# Reading a minibinder interface on an ADF-H domain

A methionine projects from a helix in the middle of this binding site, with lysines and small residues nearby. The target is an ADF-H domain-containing protein from Euteleostomi, and its designed partner is a helical minibinder of 69 residues.

Target sequence: MASGVAVSDGVIKVFNDMKVRKSSTPGEVKKRKKAVLFCLSEDKKNIILEEGKEILVGDVGQTVDDPYATFVKMLPDKDCCYALYDATYETKKSKKEDLVFIFWAPETAPLKSKMIYASSKDVIKKKLTRIKHELQANCYEEVKDHFTLAEKLGGSAVISLEGKPL

Starting binder: DRFRDFFRDFDEDDPDFREFRRIMERLDRRNGGAFRYFFKSPDDLRQFLQEWREDPQLREFLRAAARQQ

All structures and binding changes here are computed, and none is measured in a laboratory. Each variant is made from the running best, initially the starting binder. Residues numbered above 100 belong to the target, and the others belong to the binder unless stated otherwise.

## F35K

F35, in helix 3, rests against target M115, A118 and S119. Is the F35K variant a stronger binder than the running best?

Prediction: No, weaker. K35 makes no lasting contact, probably because a flexible, charged side chain suits this largely nonpolar patch poorly. F35 stays.

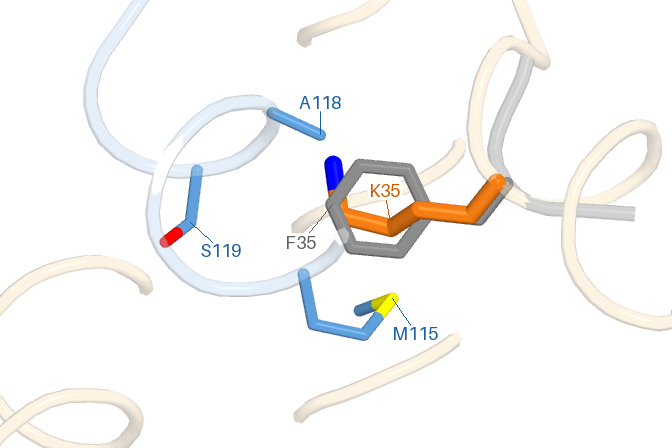
F35K beside target M115, A118 and S119, with the old side chain gray, the new one orange and target residues blue. In every panel, a dashed line is a polar contact in that particular model; the description keeps to bonds found in a majority of the models.

## R30K, F35Y and R67D

R30 in helix 2 grazes D122, F35 covers M115, A118 and S119, and R67 in helix 5 brushes target A2. State whether R30K, F35Y and R67D together are favourable or unfavourable for binding.

Prediction: Neither; they look neutral and are not kept. Y35 preserves the ring's contacts and hydrogen-bonds to the S119 backbone. K30 still grazes D122, while D67 leaves the target and F38 loses M115. The patch appears to tolerate another aromatic ring.

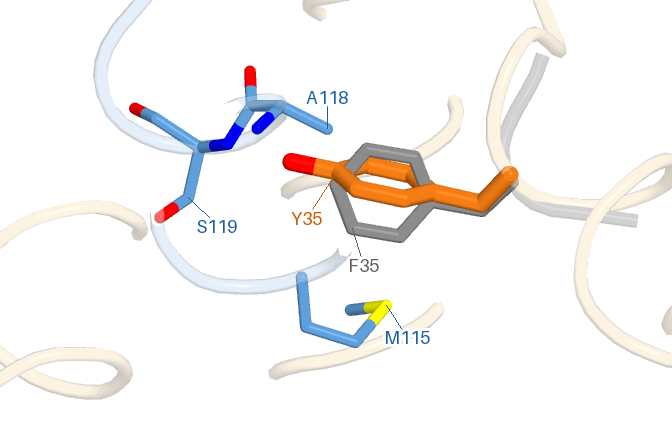
F35Y with target M115, A118 and S119.

## A34E, F48E and F61N

A34 in helix 3 has no stable contact, F48 in helix 4 lies against L111, K112 and M115, and F61 in helix 5 meets target K44 and I116. Predict the consequence of A34E, F48E and F61N for target engagement.

Prediction: Probably weaker engagement, so all are discarded. E34 skims Q136, E48 retains L111 and M115 and hydrogen-bonds to the K112 backbone, and N61 bonds to the backbone of target K44 but loses I116. These bonds may not repay the loss of two nonpolar rings, although no replacement is isolated.

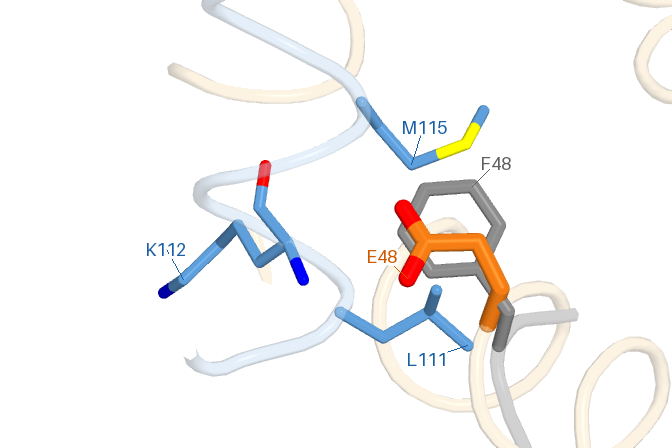
F48E with target L111, K112 and M115.

## L58E

L58, in helix 5, sits against K112 and I116. Is the L58E variant a stronger binder than the running best?

Prediction: No, weaker. E58 touches K112 without forming a salt bridge and loses I116. F38 and F48 also lose some packing, although N31 gains a bond to the D122 backbone. Leucine stays, and its nonpolar contact seems more useful than a charge opposite the lysine.

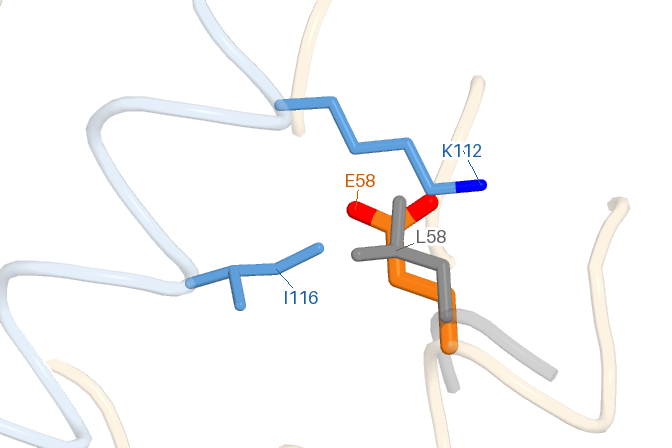
L58E with target K112 and I116.

## R67G

R67, late in helix 5, makes only glancing contact with target A2. State whether R67G is favourable or unfavourable for binding.

Prediction: Neither; it looks neutral. G67 has no partner, and R30 comes near the like-charged K126. The R67 side chain probably contributes little, and the running best is unchanged.

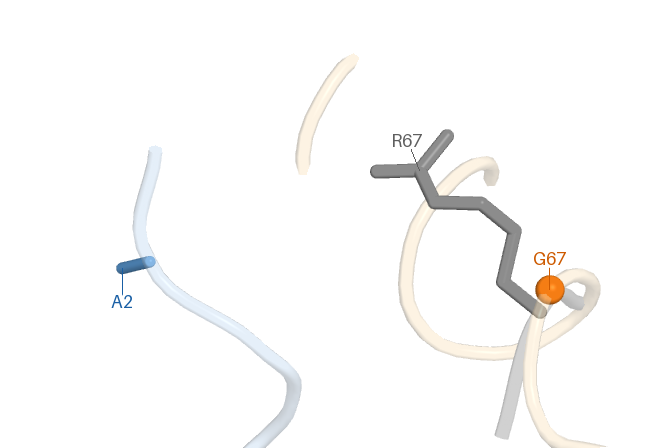
R67G with target A2.

## L58A and R67F

L58 spans K112 and I116, while R67 lies at the rim by target A2. Predict the consequence of L58A with R67F for target engagement.

Prediction: Probably weaker engagement, and the pair is dropped. A58 keeps K112 but loses I116, and F67 finds no partner. New contacts from N31 to D122 and L62 to M115 apparently cannot compensate. Both replacements of L58 lose I116, which makes that loss the likelier cause.

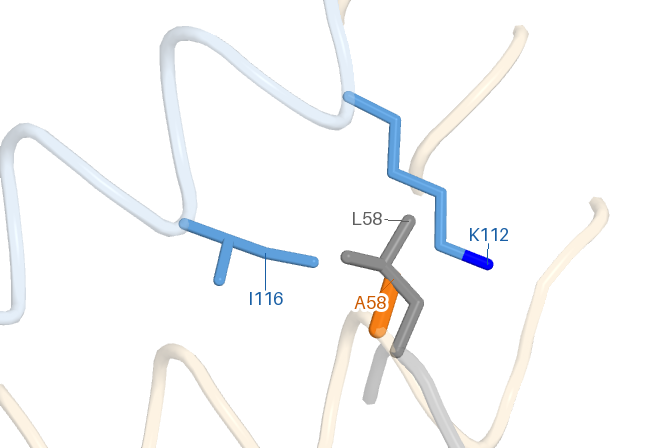
L58A with target K112 and I116.

## L45M

L45, in helix 4, has no sustained contact with the target. Is the L45M variant a stronger binder than the running best?

Prediction: Yes, stronger, and L45M is carried forward. M45 also stays off the target, and F35 loses its contact with S119. The contacts do not explain the gain; altered packing within the binder is one possibility.

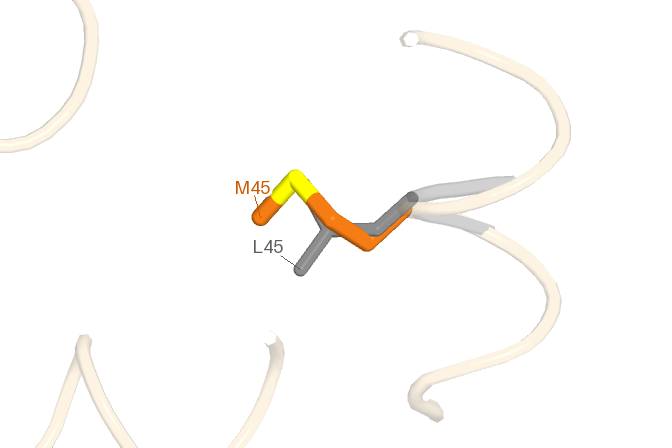
L45M, with no target residue near enough to be drawn.

## A34R, Q57K and F61H

Neither A34 nor Q57, in helix 5, engages the target, while F61 leans on target K44 and I116. State whether A34R, Q57K and F61H together are favourable or unfavourable for binding.

Prediction: Favourable, and all three join the running best. R34 lies along Q136 and hydrogen-bonds to its backbone and to N138. H61 still rests on I116 and bonds to its backbone, S119 and S120. K57 remains free, N31 bonds to Q136, and A65 meets S119. Histidine plausibly suits this boundary between isoleucine and serines by offering both a ring and polar nitrogens, but its share of the gain is unknown.

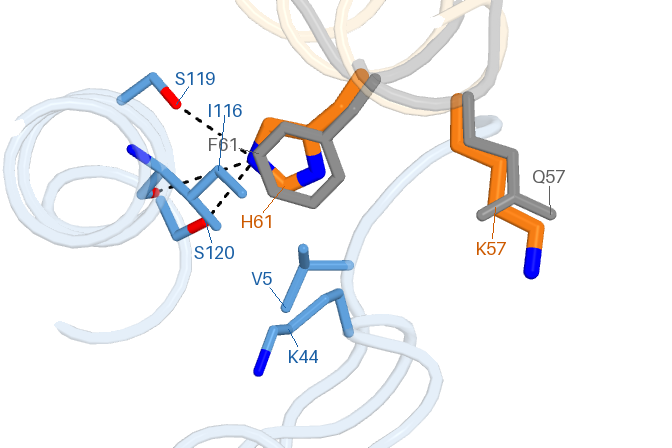
F61H and Q57K with target V5, K44, I116, S119 and S120.

## M24I, R30Q and F38Y

M24 in helix 2 contacts M115, R30 grazes D122, and F38 in helix 3 nestles among F103, A105, K114, M115 and A118. Predict the consequence of M24I, R30Q and F38Y for target engagement.

Prediction: Probably weaker engagement, so none is retained. I24 hardly reaches M115, Q30 loses contact, and Y38 gives up F103 and A105. The bonds from N31 to Q136 and R34 to N138 disappear. Shorter reach at 24 or a hydroxyl in a nonpolar recess could be responsible.

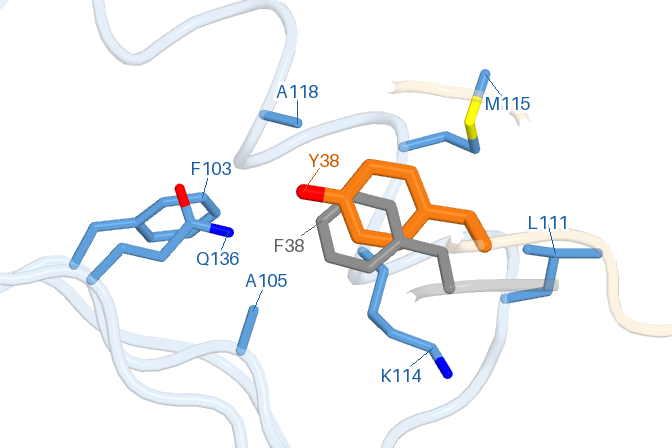
F38Y with target residues including F103, A105, K114, M115 and A118.

## L27P, R30Y and D44E

In helix 2, L27 rests on S119 and R30 brushes D122; in helix 4, D44 just reaches L111. Is the variant with L27P, R30Y and D44E a stronger binder than the running best?

Prediction: No, much weaker, and it is discarded. P27 leaves the target, M24 loses M115, N31 loses K121, and R34 no longer lies against Q136. Gains include Y30 against Q136 and E44 against L111. Proline lacks the backbone hydrogen that a helix uses for bonding, so distortion of helix 2 is a likely but unproven cause.

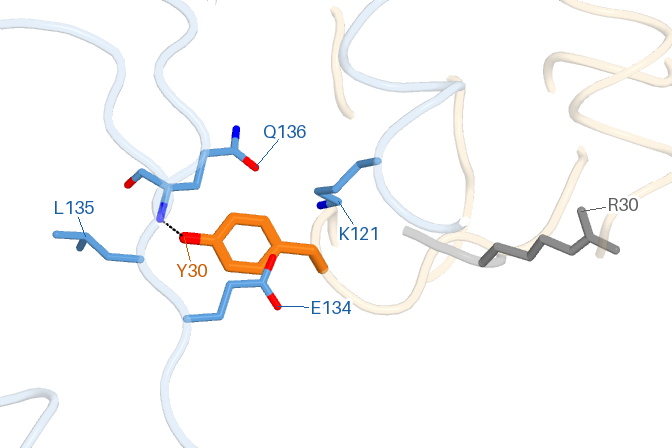
R30Y with target K121, E134, L135 and Q136, the old binder overlaid on the new pose.

## D9G, R34E and F35V

D9 is a loop residue without a target partner, R34 bonds to Q136 and N138, and F35 covers M115 and A118. State whether D9G, R34E and F35V together are favourable or unfavourable for binding.

Prediction: Neither; they look neutral, and the running best stands. E34 still lies against Q136 without the hydrogen bonds, V35 keeps M115, and N31 switches from Q136 to the A118 backbone. In this combination, the remaining packing seems sufficient.

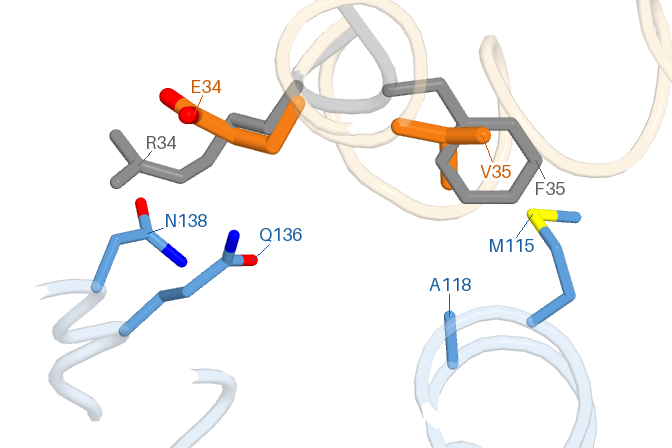
R34E and F35V with target M115, A118, Q136 and N138.

## R34H

R34 extends from helix 3 to Q136 on a target strand and N138 in a loop. Predict the consequence of R34H for target engagement.

Prediction: Probably weaker engagement, so arginine stays. H34 holds neither partner, and N31 loses its bond to Q136. Since glutamate is tolerated in the previous variant, reaching Q136 may matter more than positive charge.

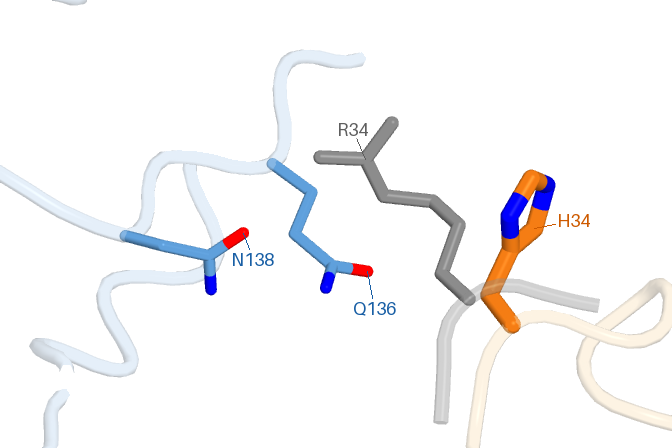
R34H with target Q136 and N138.

## Y37N and K40Q

Y37 in helix 3 lightly touches N138, and the loop residue K40 forms a salt bridge with E107. Is the variant with Y37N and K40Q a stronger binder than the running best?

Prediction: No, weaker, and neither replacement is kept. Both new side chains disengage, and N31 and R34 lose contacts around Q136 and N138. Removing the charge pair is a plausible cause, but so is removing the ring.

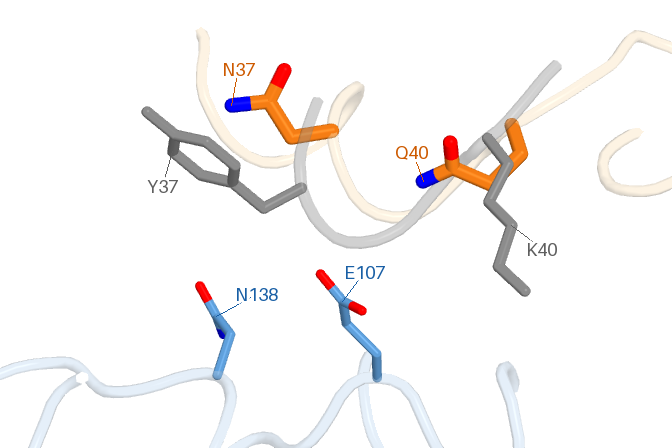
K40Q and Y37N with target E107 and N138.

## F38L and Q68R

F38 contacts F103, A105, K114, M115 and A118, while Q68 in the terminal loop hydrogen-bonds to the backbone of target S3. State whether F38L with Q68R is favourable or unfavourable for binding.

Prediction: Favourable, and both are carried forward. R68 forms a salt bridge with D122, bonds to the S119 backbone and lies against V123. L38 touches only K114, adding a bond through its own backbone. R30 also pairs with D122, R34 trades its N138 bond for another to Q136, and L27 leaves S119. Charge pairing at D122 may drive the gain, though neither replacement is tested alone.

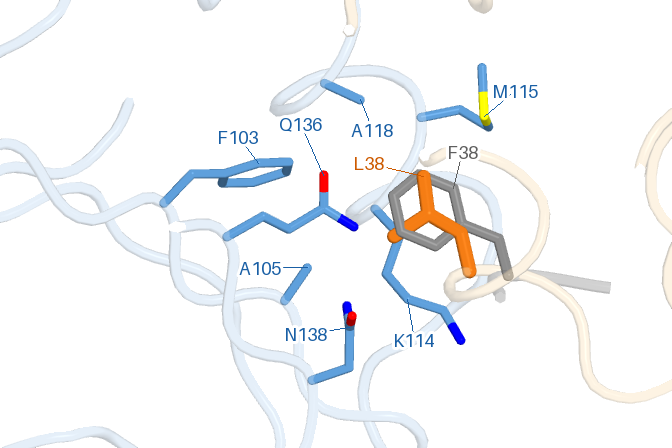
F38L with target residues including F103, A105, K114, M115 and A118.

## D44Q, E51M and D55E

In helix 4, D44 now rests on L111 and E51 skims L111 and K112; the loop residue D55 forms a salt bridge with K112. Predict the consequence of D44Q, E51M and D55E for target engagement.

Prediction: Probably much weaker engagement, so the set is rejected. Q44 and M51 make only faint contacts. E55 keeps the salt bridge, but L58 loses K112 and Q69 loses its backbone bond to K126. Removing two acids near target lysines may hurt, although the contacts hardly explain so large a drop.

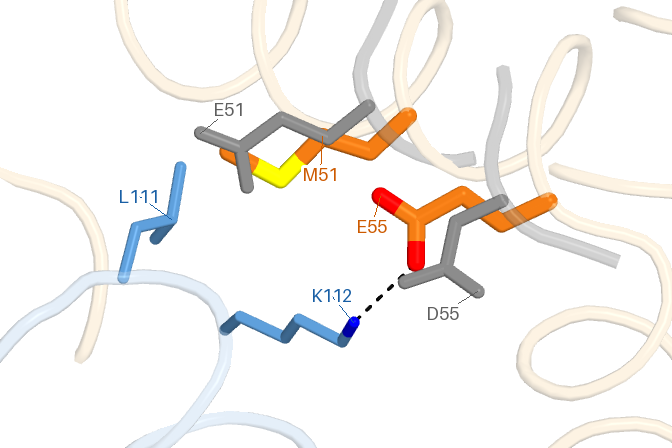
D55E and E51M with target L111 and K112.

## Y37L and A64V

Y37 now lies against N138, and A64 in helix 5 grazes target S3. Is the variant with Y37L and A64V a stronger binder than the running best?

Prediction: No, weaker, and it is set aside. L37 only brushes Q136 and N138, while V64 settles against target S3 and L27 regains S119. Tyrosine's broad ring may cover N138 better, but both tests of this position include another replacement.

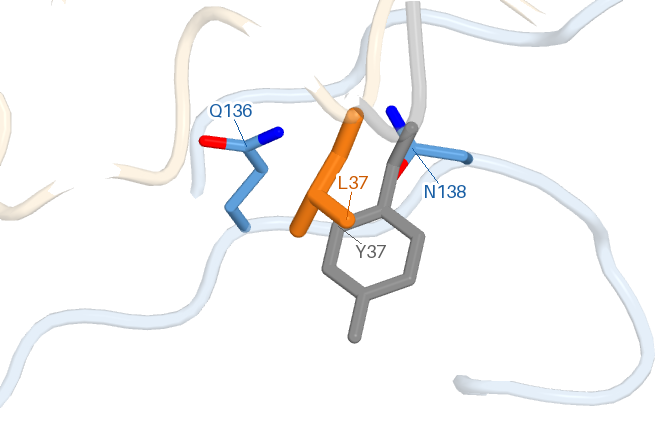
Y37L with target Q136 and N138.

## The resulting design

The overall best carries A34R, F38L, L45M, Q57K, F61H and Q68R. It is predicted to bind far better than the starting binder, and its interface is modelled with confidence.

Final binder: DRFRDFFRDFDEDDPDFREFRRIMERLDRRNGGRFRYLFKSPDDMRQFLQEWREDPKLREHLRAAARRQ

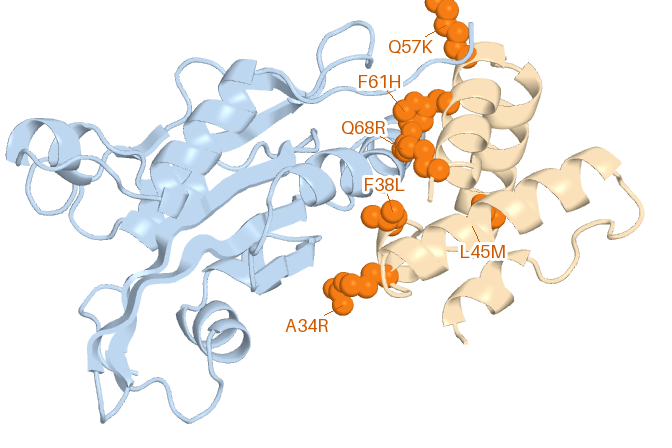
The whole final complex, with the target pale blue, the binder pale orange and side chains that differ from the start as orange spheres.

## What this target wants

The predictions favour a nonpolar centre over target L111, M115 and I116, supplied by binder M24, F35, F39, F48 and L58. The evidence is clearest for leucine at 58 and an uncharged side chain at 35, where tyrosine and valine are tolerated alongside other replacements. Methionine is favoured at 45 without any lasting target contact.

Around that centre they favour matched polar groups, mostly on evidence from combined replacements: H61 by S119 and S120, a long side chain at 34 reaching Q136, and Y37 against N138. Opposite charges face each other, with binder R30 and R68 at D122, K40 at E107, and D55 at K112.

The predictions argue against lysine at 35, glutamate or alanine at 58, and histidine at 34. With less certainty about the individual cause, they also argue against charge at 48, proline in helix 2, and removing the helix 4 acids near the target's lysines.